Side-chain replacements in a nanobody against a bacterial DUF1801 domain-containing protein

Target, DUF1801 domain-containing protein: MELTEYLANIPKSRKSRFESIRKRIKILYLKAKESMRYKMPTYEFAEGWVALANQKSYISLYTCSFAHIAEFKDKHGTIKTGRGCINFRDRDEIPLTDLDSVIQSAMEFRH

Starting nanobody binder, numbered sequentially along the chain: EVQLVESGGGLVQAGGSLRLSCVASGIDDDDDQLAWYRQPPGNERDWVATIHEDIKGYADSVKGRFTVSRDNAKNTLYLQMNSLEPEDTATYYCWDLDNRIWGQGTLVTVSS

This is the structural model for those sequences.
Amino acid sequence: MELTEYLANIPKSRKSRFESIRKRIKILYLKAKESMRYKMPTYEFAEGWVALANQKSYISLYTCSFAHIAEFKDKHGTIKTGRGCINFRDRDEIPLTDLDSVIQSAMEFRH
Amino acid sequence: EVQLVESGGGLVQAGGSLRLSCVASGIDDDDDQLAWYRQPPGNERDWVATIHEDIKGYADSVKGRFTVSRDNAKNTLYLQMNSLEPEDTATYYCWDLDNRIWGQGTLVTVSS
Repeated sequence: MELTEYLANIPKSRKSRFESIRKRIKILYLKAKESMRYKMPTYEFAEGWVALANQKSYISLYTCSFAHIAEFKDKHGTIKTGRGCINFRDRDEIPLTDLDSVIQSAMEFRH
Repeated sequence: EVQLVESGGGLVQAGGSLRLSCVASGIDDDDDQLAWYRQPPGNERDWVATIHEDIKGYADSVKGRFTVSRDNAKNTLYLQMNSLEPEDTATYYCWDLDNRIWGQGTLVTVSS
């Protein structure tokens, strides 16, 4: 699935929320490459990356490790997380400014 | 070695204007993405504005009031701040994304 088709298939109820996160990533990292590398919108800058997915039950922001997410989870304990992802349920308020540090940590990560 | 030095901070009344400067040295080309951040007293650093070439971006809290610009001949990043509010009180930092270098900061205090 190409990027344009993926974005067009996002449910109307989620489009504004999905786009708010996508636009934040793109403005913070104007030089990032946007692709469908992991079968979802993926943003790469040098060796770092994030990916943004429309899942069945939530919008997921993926990173490569929990280290990028730990401070966000401590501050927003009611928002669900996995080992390297934040899962925004439809009822969650997205604290967009607080995502900046997550995005920065992941995009500027060097192996 | 890259160094960033901010200036232009000070005390200003609400509704006033200031122009911040960030002079960069040691940068070999003009392709870097540069940004302004600010740290309000007792808070974390927040993104304010970014620029790469002629593409600019702003945090919602400053959009329409602040303008970022770059003078490549002078290796200087600017932040024009208009219609200042007390909530804009912070230490302002410039950031070179590509080199991962912060400036030392310049304090802006907006009085009511």

All structures and changes in binding described here were predicted by computation, and none was confirmed by measurement.

1. Asp28Ile replaced an acidic residue in the binder's CDR1 that had no steady contact with the target. Compared with the starting design, which served as the running best, the mutant was predicted to be far worse and was discarded. No reliable binding pose emerged. The contacts did not explain this result, although a hydrophobic side chain may have altered the shape of this polar loop.

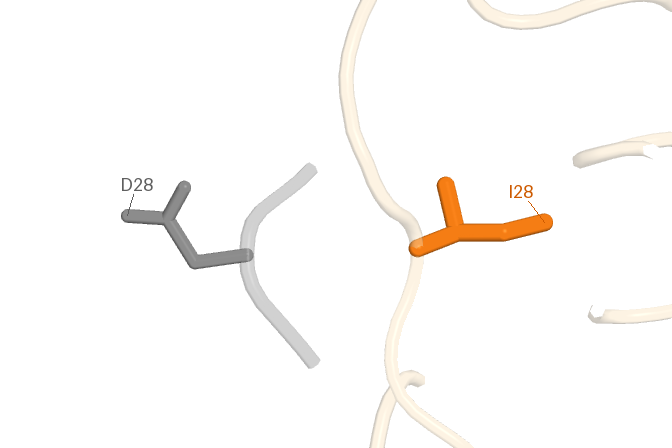
Asp28Ile is overlaid on the earlier pose, with the old side chain gray and the new one orange; target residues, blue in close-ups, are too distant to appear here. The close-ups each come from a single predicted structure, whose polar contacts are dashed; some don't hold up in repeat predictions, and the text doesn't count them.

2. His52Asp changed a CDR2 residue that lay against target Leu30 and Lys31. The modelled interaction lost much of its strength against the running best, and His52 was retained. The mutant could not be placed on the target with confidence. Although aspartate could in principle pair with lysine, a short, charged side chain probably made a poor substitute for a ring covering the leucine.

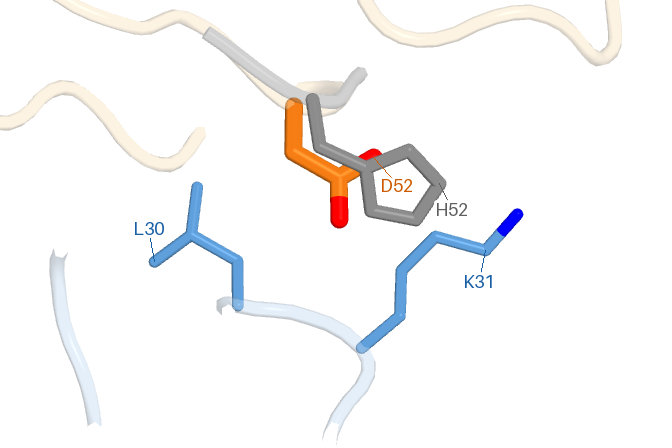
His52Asp is overlaid on the earlier pose beside target Leu30 and Lys31.

3. Arg100Ser shortened a CDR3 residue that hydrogen-bonded to the backbone of target Glu108 and rested against target Arg110, despite their like charges. Given this replacement, the mutant was expected to fall far short of the running best in binding, and it was dropped. Its pose was uncertain. Any relief of charge repulsion was apparently outweighed by the loss of arginine's reach and contacts.

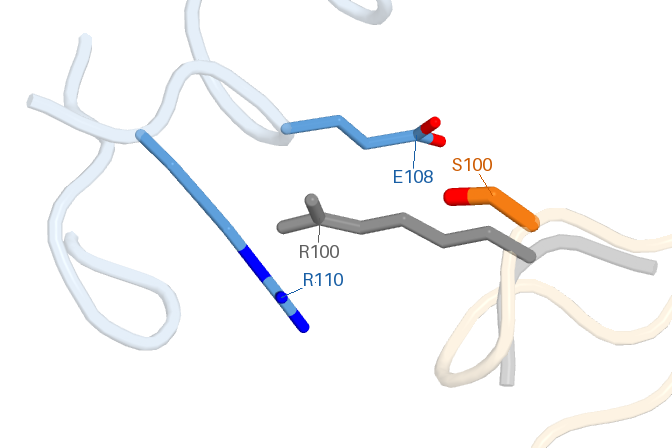
Arg100Ser is shown on the earlier pose with target Glu108 and Arg110.

4. Gly57Ser added a small polar side chain in CDR2, where glycine only grazed target Ile27. The prediction was far worse than for the running best, so glycine stayed. No dependable complex was obtained. The position may have lacked room for a side chain, or required a backbone conformation that glycine adopts more easily than other residues.

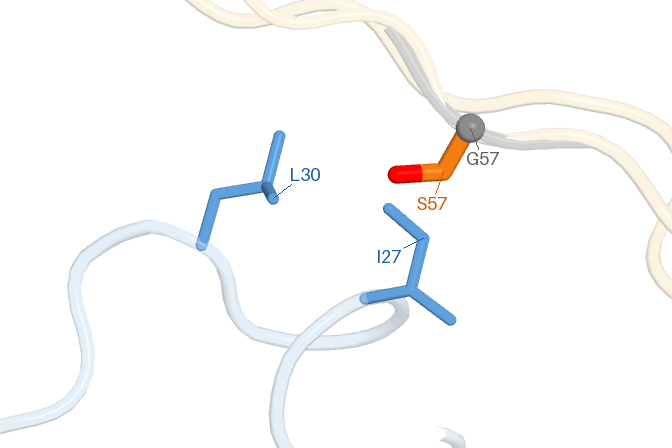
Gly57Ser is overlaid on the earlier pose near target Ile27 and Leu30.

5. Leu97Val and Arg100Pro were made together in CDR3. Leu97 had contacted target Tyr29, Phe45 and Glu108, while Arg100 had engaged target Glu108 and Arg110. The computed interaction was much weaker than that of the running best, and neither replacement was kept. The binding geometry was unresolved. Valine may have reached the aromatic residues less well, and proline may have distorted the loop, but their effects could not be separated.

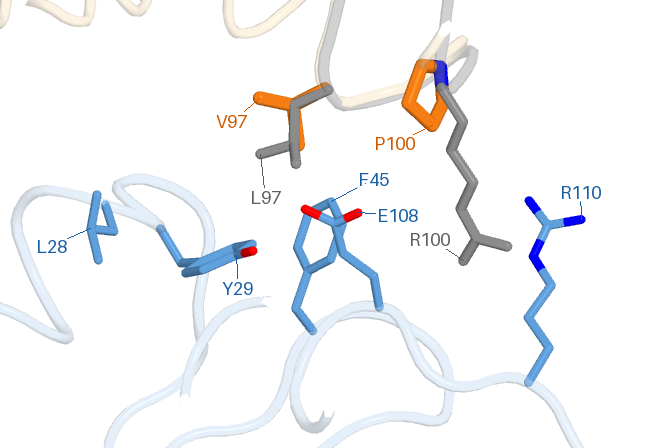
Leu97Val and Arg100Pro are shown on the earlier pose with target Leu28, Tyr29, Phe45, Glu108 and Arg110.

6. Arg100Leu put a hydrophobic side chain in place of the binder arginine that met target Glu108 and Arg110. The mutant was expected to bind far less well than the running best and was rejected. It had no convincing pose. Taken with the serine result, this suggested that nonpolar bulk could not stand in for a long side chain with a polar tip.

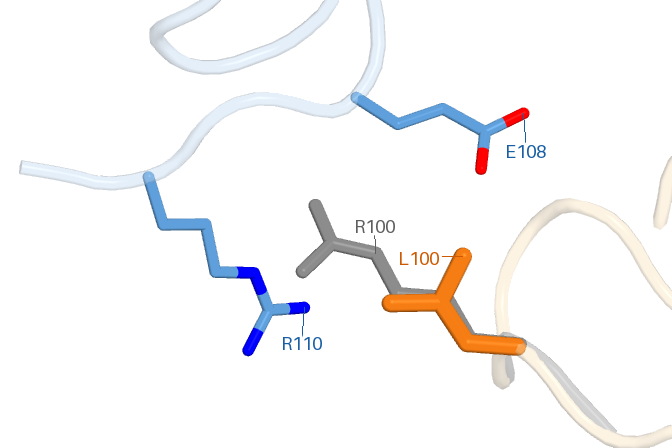
Arg100Leu is overlaid on the earlier pose beside target Glu108 and Arg110.

7. Thr50Leu enlarged a CDR2 residue that sat against target Leu30. Relative to the running best, the predicted result was far worse, and threonine remained. The mutant's position on the target was uncertain. Two leucines are chemically compatible, so the likelier difficulty was space, since binder Gln33, His52 and Ile55 already gathered around the same target side chain.

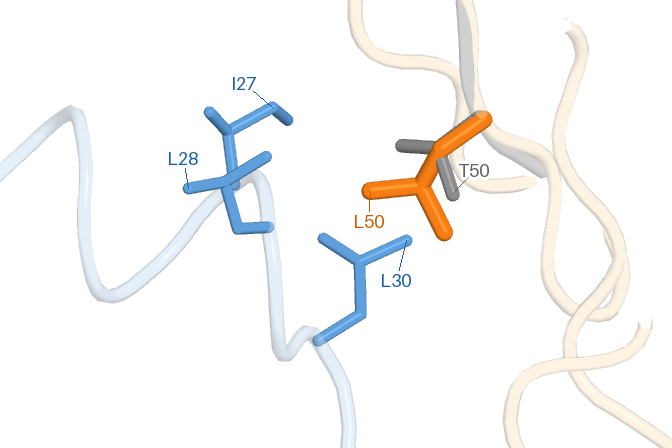
Thr50Leu is shown on the earlier pose with target Ile27, Leu28 and Leu30.

8. Gly57Ala added just a methyl group to the CDR2 glycine that lightly touched target Ile27. The predicted interaction weakened greatly against the running best, and the replacement was discarded. No trustworthy pose was found. Because alanine fared like serine, the difficulty probably lay in having a side chain at all, whatever its polarity.

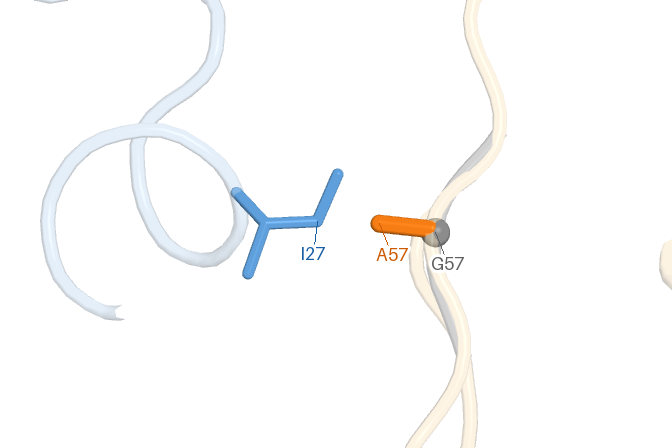
Gly57Ala is overlaid on the earlier pose next to target Ile27.

9. Asp98Trp and Arg100Thr removed two charges from CDR3. Asp98 had formed a salt bridge with target Lys31, and Arg100 had contacted target Glu108 and Arg110. Given both replacements, the mutant was expected to fall well below the running best in binding and was set aside. It could not be positioned reliably. Losing the salt bridge may have contributed, but replacing Arg100 alone had already produced similarly large setbacks.

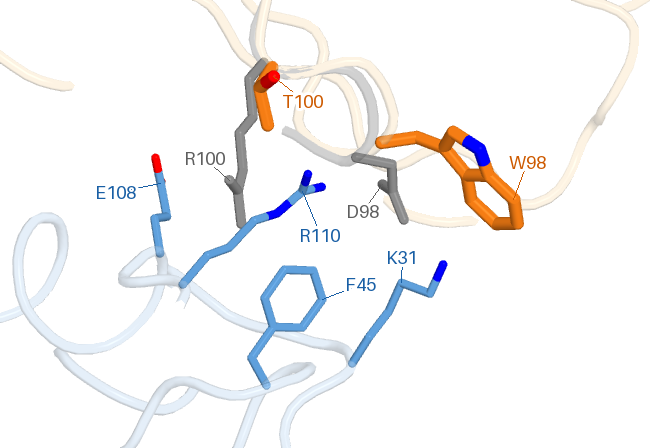
Asp98Trp and Arg100Thr are shown on the earlier pose with target Lys31, Phe45, Glu108 and Arg110.

10. Lys56Thr replaced a CDR2 lysine in marginal contact with target Ile27. The mutant and the running best were predicted to be about equivalent, and Lys56 was retained. Threonine made the same glancing contact. Neither the length nor the charge of this side chain seemed to matter much, in contrast to the sensitivity of the adjacent glycine.

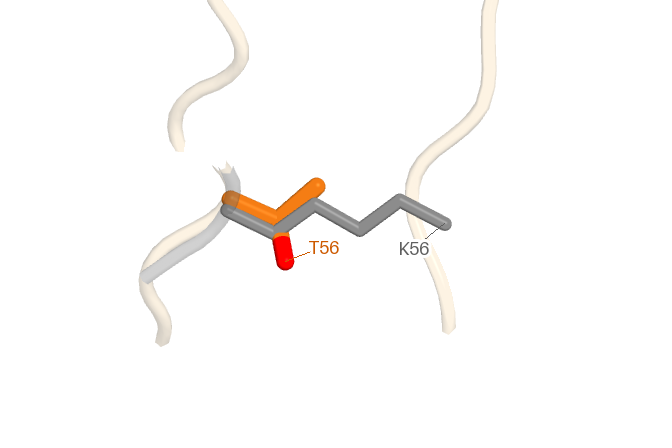
Lys56Thr is shown with no target residue near enough to be drawn.

11. Gly57Asn was combined with Arg100Lys, changing both the binder glycine near target Ile27 and the binder arginine beside target Glu108 and Arg110. The modelled interaction was far weaker than that of the running best, and the pair was dropped. No clear pose emerged. Lysine preserved the positive charge, but its adequacy could not be judged, because a side chain at position 57 might have accounted for the whole loss.

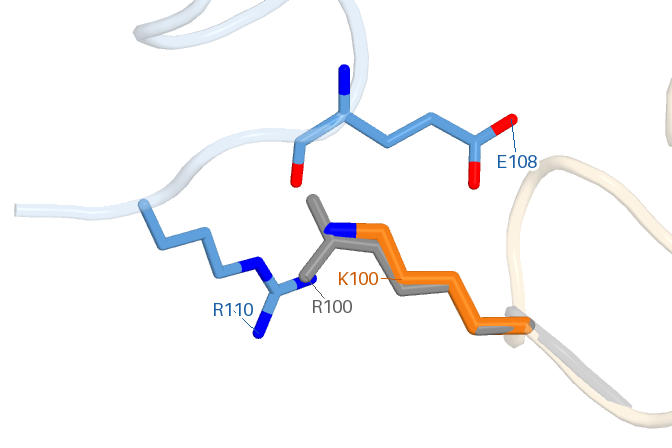
Arg100Lys is overlaid on the earlier pose with target Glu108 and Arg110.

12. Trp95Met exchanged a bulky CDR3 aromatic residue, which only brushed target Glu108, for a flexible one. Given this replacement, the mutant was expected to surpass the running best in binding, and it became the new running best. Met95 also touched target Glu108 only lightly, while binder Leu97 lost its contact with target Phe45. These contacts did not explain the gain, although the slimmer methionine may have fitted more easily at the base of the loop.

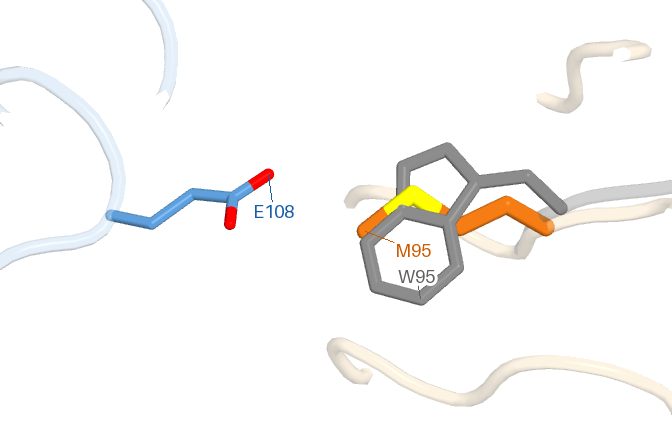
Trp95Met is shown beside target Glu108.

13. Gly57Tyr and Leu97Val were introduced into the Met95 design, in which Gly57 skimmed target Ile27 and Leu97 lay against target Tyr29. Against the running best, the prediction was far worse, and neither was carried forward. The complex could not be modelled with confidence. A large ring probably suited position 57 no better than the smaller side chains had, which left the contribution of valine unclear.

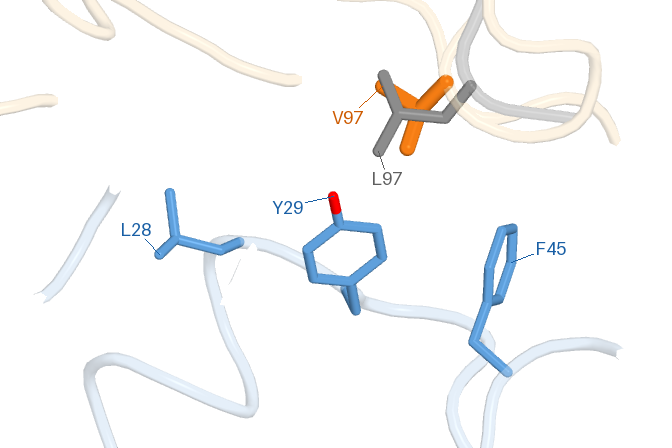
Leu97Val is shown on the earlier pose with target Leu28, Tyr29 and Phe45.

14. Gly57Tyr was made alone in the Met95 design, at the glycine bordering target Ile27. The computed interaction lost a great deal of strength against the running best, and glycine was kept. The pose was again undefined. Tyrosine was thus sufficient for a large loss without Leu97Val, supporting the inference that this position needed the small size or backbone freedom of glycine.

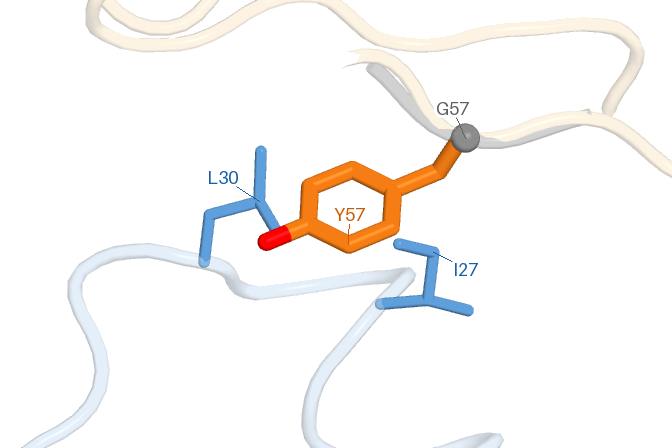
Gly57Tyr is overlaid on the earlier pose near target Ile27 and Leu30.

15. Asp31Tyr in CDR1 was paired with His52Glu in CDR2. Asp31 had made a salt bridge and, through its backbone, a hydrogen bond to target Lys31, while His52 had covered target Leu30 and Lys31. The mutant was expected to fall far short of the running best in binding and was rejected. No reliable pose was available. The result echoed His52Asp, suggesting that an acid was unwelcome at position 52, though Asp31Tyr may also have contributed.

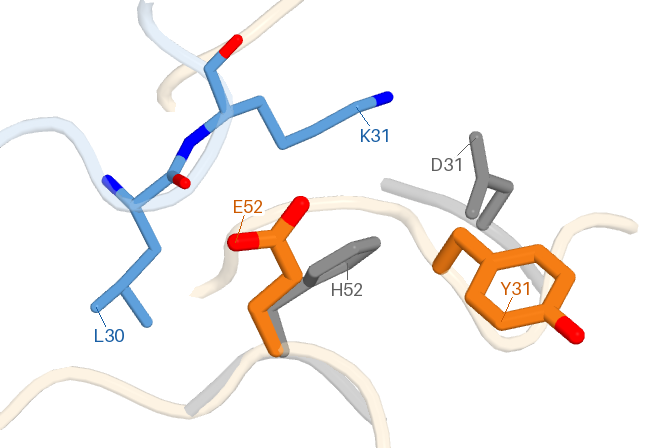
Asp31Tyr and His52Glu are shown on the earlier pose with target Leu30 and Lys31.

16. Asp32Asn and His52Tyr altered a CDR1 residue that scarcely reached target Lys31 and the CDR2 ring resting on target Leu30 and Lys31. Compared with the running best, the mutant was predicted to be better, and both replacements were carried forward with Met95. Asn32 remained peripheral, and Tyr52 contacted the same residues as histidine had. A larger ring may have covered the leucine and the lysine's aliphatic stem more fully, or asparagine may have eased repulsion within the acidic CDR1. Neither was tested alone.

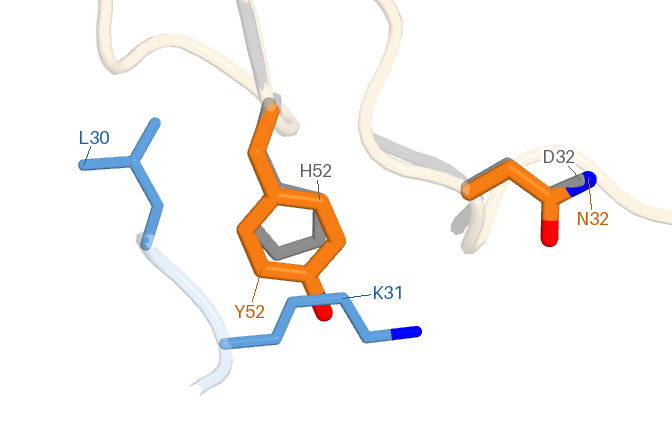
Asp32Asn and His52Tyr are shown with target Leu30 and Lys31.

17. Ile55Glu and Leu97Val changed two hydrophobic binder residues. In the running best, Ile55 of CDR2 contacted target Leu30, and Leu97 of CDR3 contacted target Tyr29 and, once again, Phe45. The predicted interaction was much weaker than that of the running best, and the mutant was discarded. Both new side chains kept those partners, but contacts shifted elsewhere. Binder Gln33 gained a hydrogen bond to the backbone of target Ile27, binder Asp46 met target Thr97, and the backbone of binder Trp47 hydrogen-bonded to target Asp100. Binder Tyr37 no longer packed against target Gln104. The nanobody may have settled into a less favorable fit despite the added contacts.

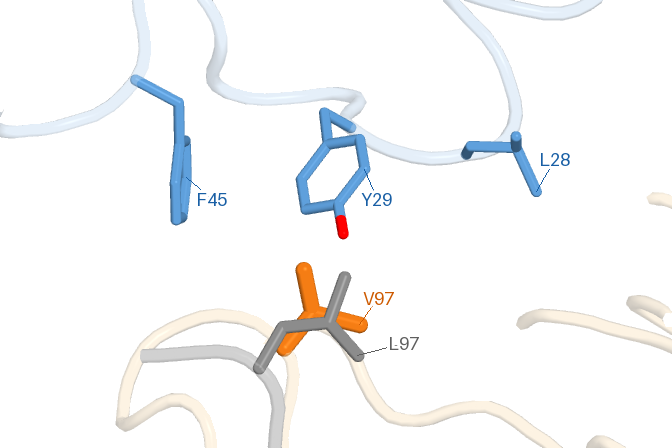
Leu97Val is shown with target Leu28, Tyr29 and Phe45.

18. Glu53Leu and Ile55Glu were combined in CDR2, where Glu53 had no persistent target contact and Ile55 leaned on target Leu30. Given this pair, the mutant was expected to surpass the running best in binding, and both were kept. Leu53 made no steady contact either, and Glu55 only grazed target Leu30. Binder Gln33 gained packing against target Lys31 and a hydrogen bond to its backbone, while binder Asp31 lost its salt bridge to that lysine. The benefit may therefore have been indirect, and could not be assigned to either replacement. Since Ile55Glu was tolerated here, Leu97Val became the likelier, though unproven, cause of the preceding loss.

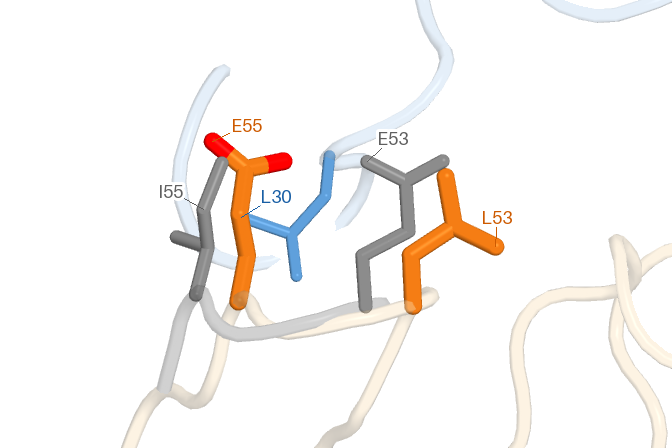
Glu53Leu and Ile55Glu are shown with target Leu30.

The best design overall carried Asp32Asn, His52Tyr, Glu53Leu, Ile55Glu and Trp95Met. It was predicted to bind far better than the starting nanobody, and its interface was modelled with confidence.

Final nanobody: EVQLVESGGGLVQAGGSLRLSCVASGIDDDDNQLAWYRQPPGNERDWVATIYLDEKGYADSVKGRFTVSRDNAKNTLYLQMNSLEPEDTATYYCMDLDNRIWGQGTLVTVSS

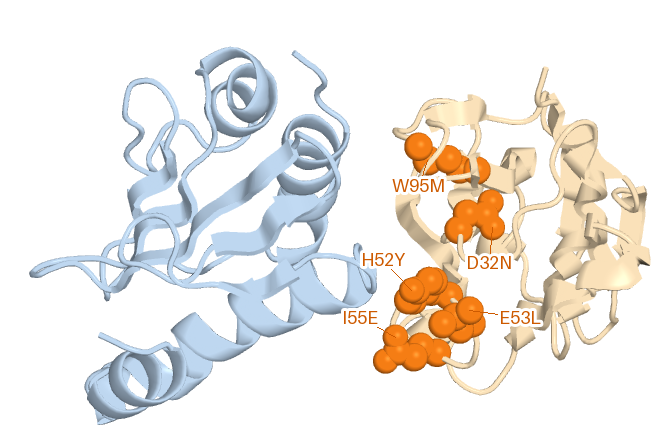
The final complex is shown with the target pale blue, the binder pale orange and the side chains that differ from the start as orange spheres.

Taken together, the predictions favored a binder that enclosed the target loop from Tyr29 to Lys31. Binder Gln33 hydrogen-bonded to the backbone of target Leu28, Leu30 and Lys31, and the compact Thr50 and aromatic Tyr52 of the binder covered target Leu30. Target Lys31 was also held by a salt bridge from binder Asp98 and a hydrogen bond from the backbone of binder Asp31. In CDR3, hydrophobic Leu97 met target Tyr29 and Phe45, and methionine was preferred to tryptophan at position 95, beside target Glu108. Binder Arg100 lay against target Glu108 and Arg110, although its initial hydrogen bond was absent from the final model. In the framework, Trp47 rested on target Arg24, Ile27 and Leu28, and Tyr37 hydrogen-bonded to target Gln104; like Gln33, these two were never varied.

The predictions disfavored every side chain tried at binder position 57, an acid at 52, leucine at 50, isoleucine at 28 and the loss of arginine at 100. Valine at 97 appeared only in much poorer mutants, but always with another replacement. The favored designs kept the central side chains, retained a ring at position 52, and otherwise changed residues at the margins of the interface.